The target was a DUF3284 domain-containing protein from Lactobacillaceae, possibly just one domain of it. The site spanned a largely hydrophobic helical stretch and the neighboring strands and polar loops.

Target sequence: MEIKQTLKMPPAALYKQIIHSVLVDINQQTGQALRPDQLNGFSYRKRFNAQQEGQITITQNLINQSYHYETKTNRNHYEIGYDITPADDGQQSLLTYNEKVIANRDSQQLNNWLSVTLLGWGRKHNFKKMLRAMEDHYQSEQV

The starting design, a helical 79-residue minibinder: MEIGGMTLEEFLRFMRNGSLEEIYRYLKENKEVFKKHIKLAIEEYIEENGLEEKYEDRIDELVEESYEDFEEYFAMNLN

Predicted structure:
């Protein structure tokens, strides 16, 4: 799945909000208070609920440009990427979000179709609402 | 035909237009109904694409795998 969204905030502001969320999550899951420069290659266990957990590994962290990670569970291997491109002479950002599922089950073609068919717009819509909330938060701080 | 108060077309529209939170709540509260709709959607896909030889003996397995994959995906993306 790929989502592209232009946000009315510069790349540095968008990147900082993404990284802040990551640092908060790591602190909640591990008790560690990392700096942004400690993220590349960092790996931690995350519990999603009482029965489901995964191993998260940060695979790319380029200041103001990108944040990529993978999540490995008992069932699936997910790769997620946030890529930030300047827009409107650096006053805005184009966020490119990529999400891939790497599963070796025979049903993968069918599951890909089901994901697109059943979750297509709703999945994109929910993610875009989250991005609009980030944008709105940024803009409220500029007043 | 309605299953749990929805036709397959109404279910697909709900899945496409619903928020992840709404869909996940429905999936948890209506597991067997959700699986029946998944089964109908899988059967329609298989028929439309001529995939009976590959999948027809595995439909119930595919339904269970799909449900578990959705549940994992929602757990990861709503917390």
């Amino acid at each position: 799945m790929e989502i592209k969204q232009t946000l009315k905030m510069p790349p540095a502001a968008l990147y900082k909000q993404i990284i802040h969320s990551v640092l908060v999550d790591i602190n909640q899951q591990t008790g560690q208070a990392l700096r942004p420069d400690q993220l590349n290659g960092f790996s931690y266990r995350k519990r999603f609920n009482a029965q489901q957990e995964g191993q998260i590994t940060i695979t790319q962290n380029l200041i103001n440009q990108s944040y990529h990670y993978e999540t490995k569970t008992n069932r699936n291997h997910y790769e997620i990427g946030y890529d930030i491109t300047p827009a409107d002479d650096g006053q805005q950002s184009l966020l490119t979000y990529n999400e891939k599922v790497i599963a070796n089950r025979d049903s993968q073609q069918l599951n890909n179709w089901l994901s697109v068919t059943l979750l297509g717009w709703g999945r994109k819509h929910n993610f875009k609402k989250m991005l609009r909330a980030m944008e709105d938060h940024y803009q409220s701080e500029q007043v | 035909m309605e299953i749990g108060g929805m036709t397959l077309e109404e279910f697909l529209r709900f899945m496409r237009n619903g928020s992840l939170e709404e869909i996940y709540r429905y999936l948890k509260e209506n597991k067997e109904v959700f699986k029946k709709h998944i089964k109908l959607a899988i059967e329609e896909y298989i028929e439309e694409n001529g995939l009976e030889e590959k999948y027809e003996d595995r439909i119930d397995e595919l339904v269970e795998e799909s449900y578990e994959d959705f549940e994992e995906y929602f757990a990861m993306n709503l917390n």

All structures and outcomes here were model predictions, with no experiments behind them. Each candidate was compared with the template, the best design up to that point. Substitutions always refer to the binder.

## Candidate 1: E72T+Y73M

In binder helix 5, E72 hydrogen-bonded to target T73, N76 and Y78, and Y73 to target E99. Replacing both was predicted to impair binding. The pose shifted, with T72 reaching target F48, Q52 and Y78, and M73 resting on target Y78. Losing the original hydrogen bonds probably hurt.

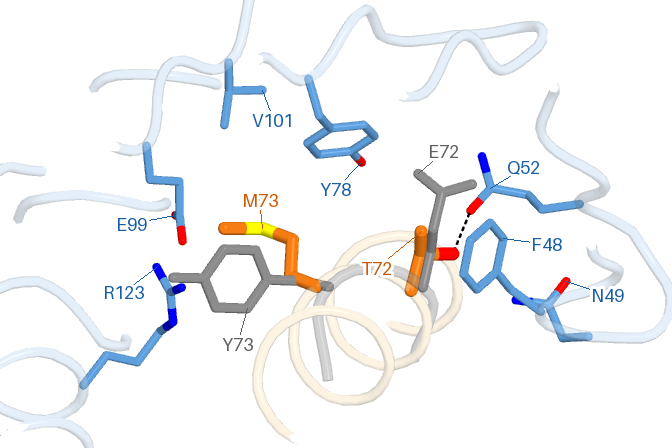
E72T+Y73M near target F48, Q52, Y78 and E99, with the old binder laid onto the new pose, old side chains gray, new ones orange and target residues blue. These views use one predicted model apiece and draw its polar contacts as dashes; a bond that most other predictions lack is treated as absent in the text.

## Candidate 2: G18S+M76I

Loop residue G18 grazed target G122, while M76 in helix 5 lay against target F48, T71 and Y78. Predicted affinity rose, and this became the template. S18 stayed peripheral, and I76 kept both aromatic partners. A less flexible hydrophobe may suit that patch, though neither substitution was tested alone.

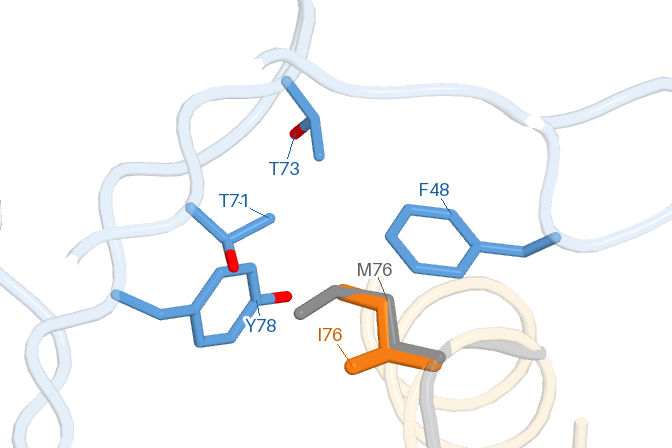
M76I beside target F48, T71 and Y78.

## Candidate 3: R16K+E72R

R16 in helix 1 only brushed target T117, L118 and W121, whereas E72 held its hydrogen bonds and leaned on target R75. Predicted binding was far weaker, and no reliable pose emerged. Putting a positive charge beside target R75 was the likelier problem.

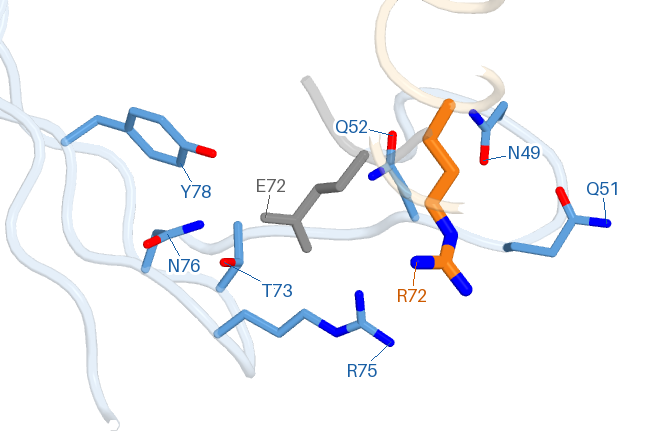
E72R near target T73, R75, N76 and Y78.

## Candidate 4: E68D+E72Q

E68 rested against target R75, next to the polar network of binder E72. Predicted affinity was essentially unchanged, so the template stayed. D68 formed a salt bridge with target R75, and Q72 kept glutamate's partners while adding target Q52 and N74. Length and hydrogen bonding seemed more important than negative charge at 72.

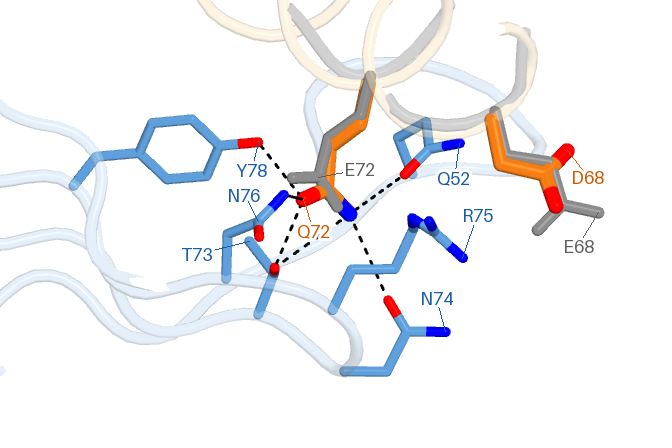
E68D+E72Q with target Q52, T73, R75, N76 and Y78.

## Candidate 5: A75I+N79R

Near the binder's C-terminus, A75 touched target Q52 and N79 touched target F48. The candidate was predicted to bind more weakly. I75 reached both, but R79 left F48 and only skimmed target Y69. Binder M15 and L20 also lost helical contacts, so the larger side chains may have unsettled the fit.

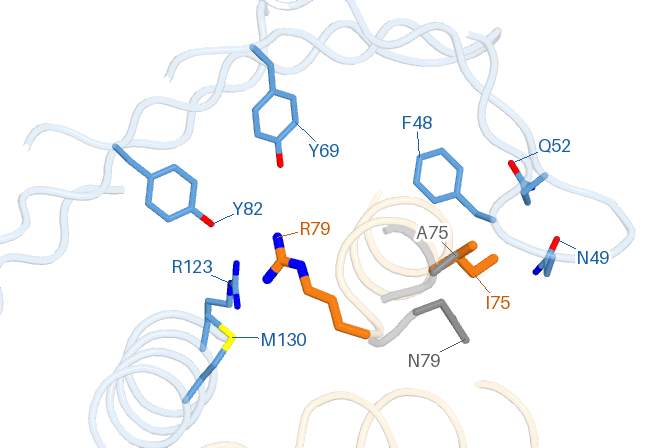
A75I+N79R near target F48, Q52 and Y69.

## Candidate 6: L20Y+D69I+A75R

L20 in helix 2 sat against target G122, R123 and N126, and A75 against target Q52. D69 formed salt bridges with target R75 and R105 and hydrogen bonds with target N76 and N111. Predicted affinity fell steeply, leaving no trustworthy pose. Isoleucine could make none of those polar bonds, though the other substitutions may have contributed.

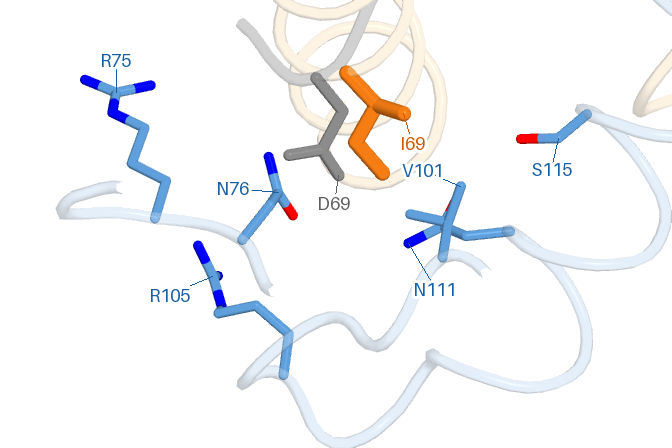
D69I among target R75, N76, R105 and N111.

## Candidate 7: D69E+Y73W

D69 bridged the two target arginines, and Y73 hydrogen-bonded to target E99 and R123. Enlarging both was predicted to impair binding. E69 kept only the salt bridge to target R105, and W73 still bonded to target E99 but merely rested on R123. Aspartate's shorter reach apparently fitted its polar cluster better.

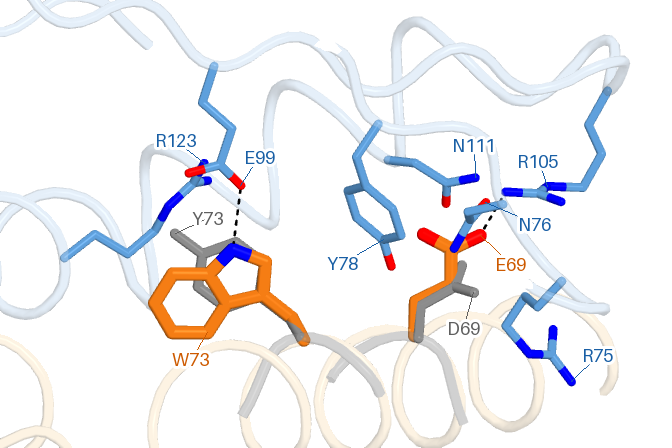
D69E+Y73W with target R75, N76, E99, R105 and R123.

## Candidate 8: M15K+R16Q

In helix 1, M15 packed against target L118, while R16 made only glancing contacts nearby. Predicted binding was weaker. Q16 settled on target W121, but K15 hardly reached it and gave up L118. A charged lysine was probably a poor cover for that leucine.

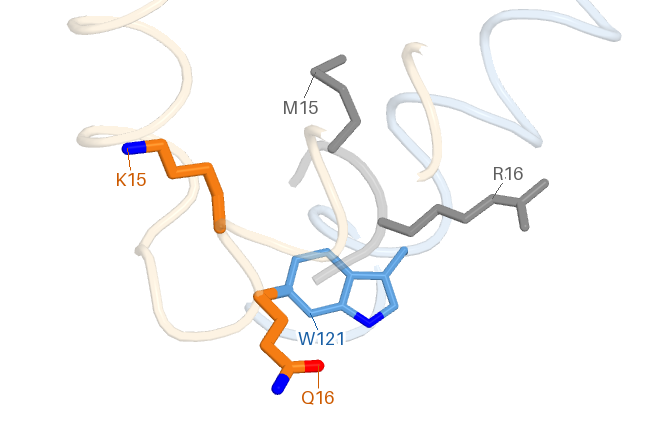
M15K+R16Q beside target W121, with the old binder laid onto the new pose.

## Candidate 9: S19D+E65D+F74L

Loop residue S19 skimmed target W121 and H125. In helix 5, E65 bonded to target R105, S107 and, through a backbone hydrogen bond, R75, while F74 lay on target L119. This set was predicted to bind more tightly and became the template. D65 lost S107 but formed salt bridges with both target arginines, and D19 and L74 made only light contact. The added charge pairing was a plausible cause, though it was not isolated.

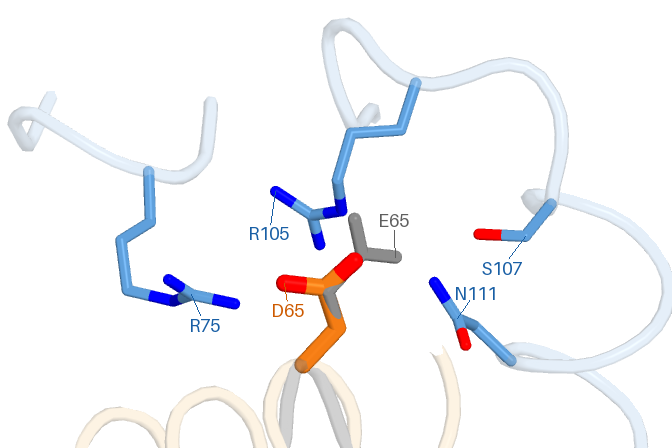
E65D with target R75, R105 and S107.

## Candidate 10: N17T+S18A+K54R

N17 and S18 sat at the rim near target W121, and K54 in helix 4 grazed target D106. Predicted affinity held steady, and the template was retained. T17 and A18 remained marginal, while R54 hydrogen-bonded to the backbone of target D106. Such an exposed bond may gain little over bonding to water.

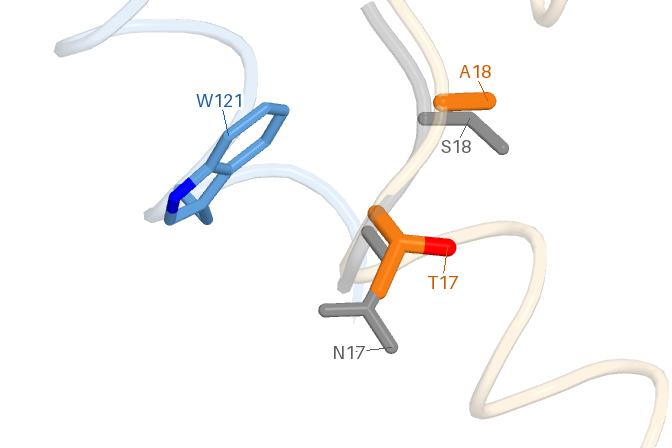
N17T+S18A near target W121.

## Candidate 11: N17E+F70L

N17 hardly touched target W121, while F70 in helix 5 covered target L114, L118 and L119. Predicted binding was about the same, so neither substitution was kept. E17 stayed at the edge, and L70 retained only target L119. An aromatic ring appeared dispensable there.

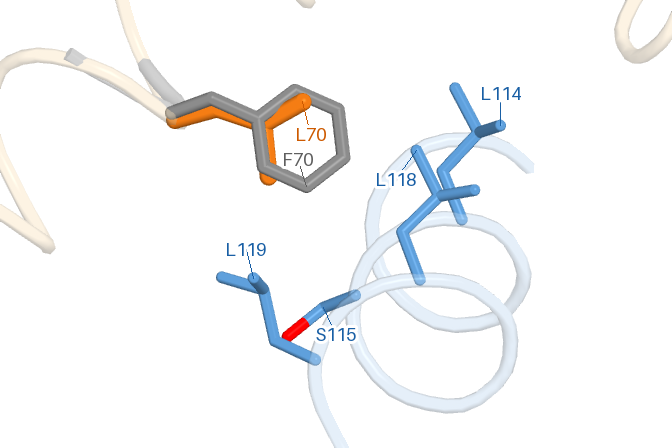
F70L facing target L114, L118 and L119.

## Candidate 12: N17Q+Y73L

N17 lay at the rim, and Y73 hydrogen-bonded to target E99 while packing against target L119 and R123. Predicted affinity barely moved, and the template stood. Q17 changed little, and L73 kept only target R123. The tyrosine's hydrogen bond thus seemed optional, perhaps offset by binder L74 closing on target L119.

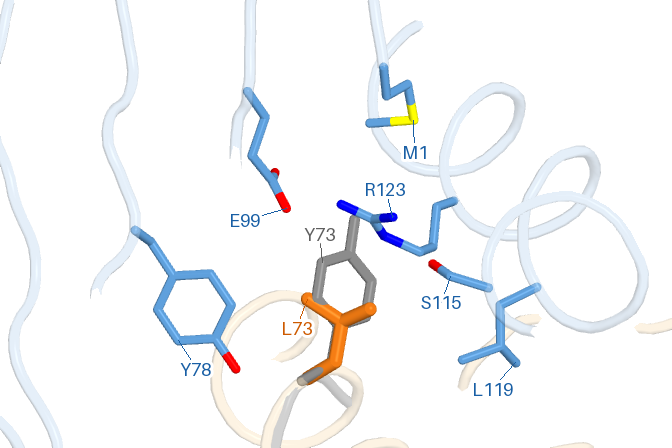
Y73L near target E99, L119 and R123.

## Candidate 13: E71L+E72S

E71 only brushed target Q52, whereas E72 bonded to target T73, N76 and Y78. Predicted affinity was much lower, and the complex could not be modelled with confidence. Serine was probably too short to span those partners, though E71L was not tested separately.

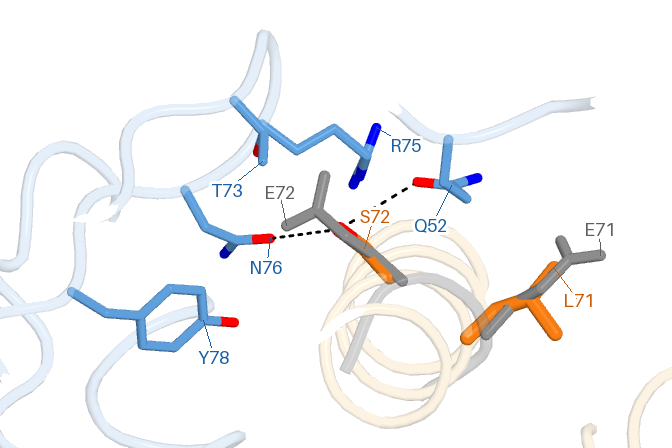
E71L+E72S near target Q52, T73, N76 and Y78.

## Candidate 14: R16K+N17E+F70L

R16 and N17 skirted target W121, and F70 spanned target L114, L118 and L119. The predicted effect on binding was negligible, leaving the template in place. K16 and E17 stayed peripheral, and L70 again held target L119. Tolerance of R16K here pointed to E72R as the trouble in candidate 3.

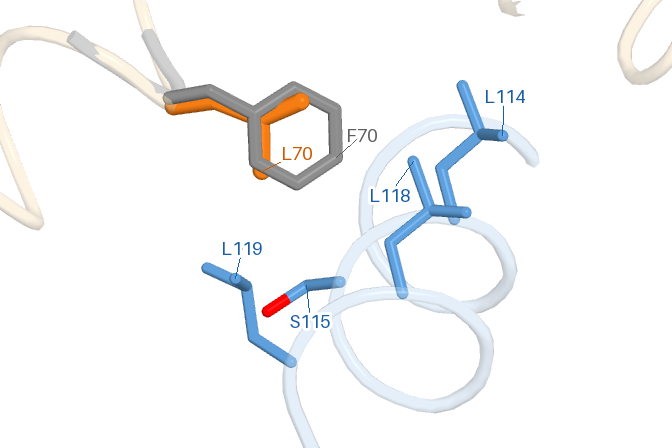
F70L beside target L114, L118 and L119.

## Candidate 15: F70A+E72L

F70 lay across the target's leucine patch, and E72 sat in its polar network. Predicted binding was much weaker. A70 scarcely reached target L119, while L72 still touched target T73, R75 and Y78 but made no hydrogen bonds. Lost hydrophobic bulk and unsatisfied polar groups probably both cost something.

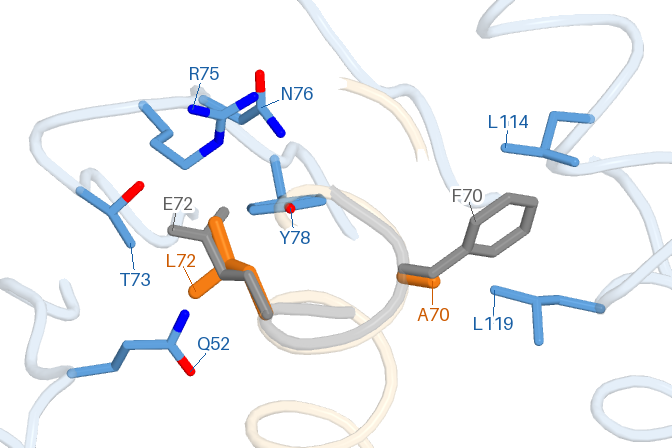
F70A+E72L with target T73, R75, Y78, L114 and L119.

## Candidate 16: K36R+F70L

K36 in helix 3 had no lasting target contact, and F70 covered the three target leucines. The pair was predicted to improve binding and became the template. R36 also stayed clear of the target, L70 held target L119, and binder K54 gained a hydrogen bond to the backbone of target D106. Since earlier F70L combinations were neutral, the contacts did not clearly explain the gain.

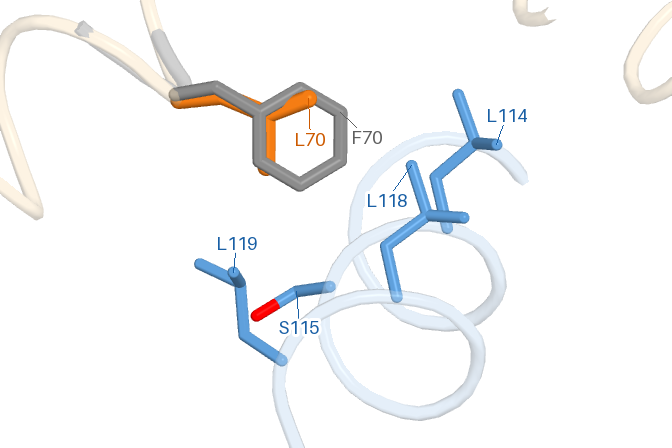
F70L opposite target L114, L118 and L119.

## Candidate 17: R16K+N17E+S66A

R16 and N17 grazed target W121, and S66 in helix 5 lightly touched target L110, N111 and L114. Predicted affinity fell. The new side chains also made only faint contacts, while binder A41, K54 and Y55 lost contacts with target W113, D106 and S107, respectively. R16K+N17E had been tolerated on the previous template, making S66A a tentative suspect.

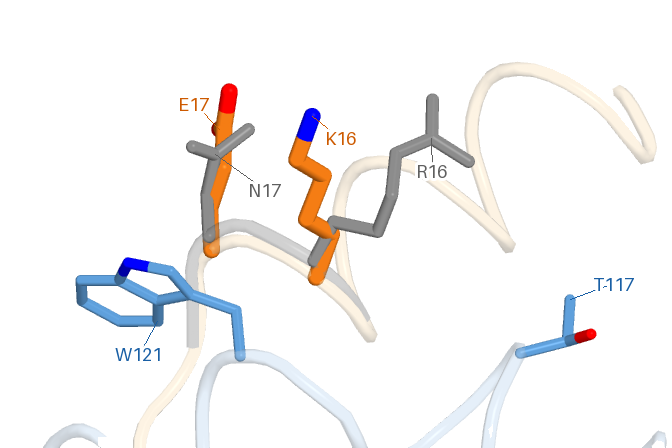
R16K+N17E near target T117 and W121.

## Candidate 18: L27M+A75V

L27 in helix 2 made no consistent target contact, and A75 skimmed target F48, N49 and Q52. Predicted affinity stayed level, so the template was kept. M27 remained outside the interface. V75 packed against all three residues, but binder Y24 lost its hydrogen bond to target N49, possibly cancelling any gain.

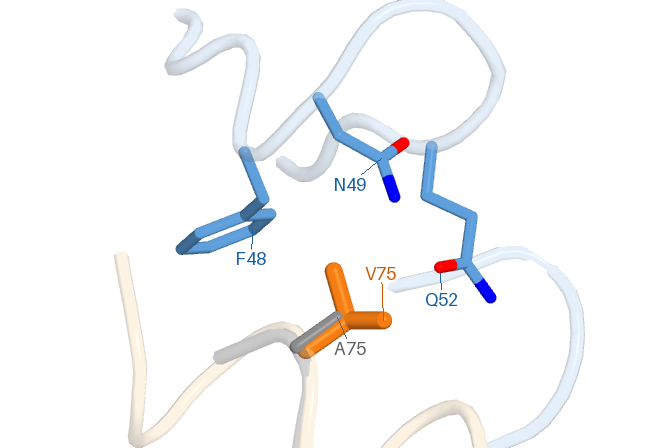
A75V against target F48, N49 and Q52.

## The resulting design

Candidate 16 was the best overall, carrying G18S+S19D+K36R+E65D+F70L+F74L+M76I. It was predicted to bind far more tightly than the start, with a confidently modelled interface.

Its sequence: MEIGGMTLEEFLRFMRNSDLEEIYRYLKENKEVFKRHIKLAIEEYIEENGLEEKYEDRIDELVEDSYEDLEEYLAINLN

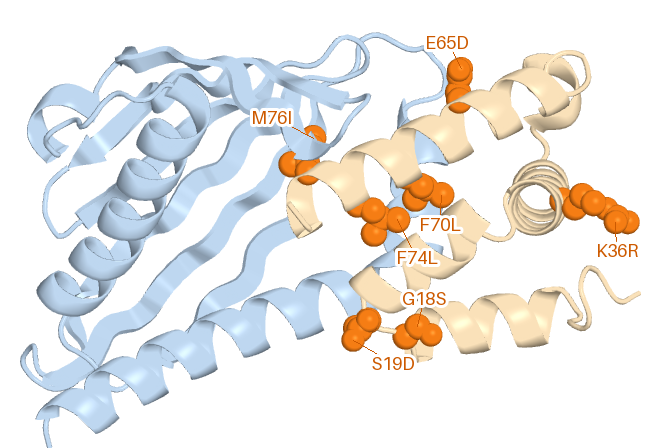
The whole final complex, with the target pale blue, the binder pale orange and side chains that differ from the start as orange spheres.

## What the target wants from a binder

The predictions favored a polar core on binder helix 5: short acidic side chains at 65 and 69, facing target R75 and R105, and glutamate or glutamine at 72, bonding to target T73, N76 and Y78.

Around that core they favored hydrophobic cover. Binder M15, I23, L70 and L74 met target L118 or L119, binder I42 and Y45 covered target L110, W113 and L114, and binder I76 lay on target F48 and Y78. Leucine sufficed at 70 and 73, while rim positions 16 to 18 seemed fairly permissive.

The substitutions to avoid, each seen only in combination, were a short, hydrophobic or positive residue at 72, a longer or nonpolar one at 69, lysine at 15 and alanine at 70. Alanine at 66, methionine or tryptophan at 73, and large residues at 20, 75 or 79 also accompanied weaker predicted binding.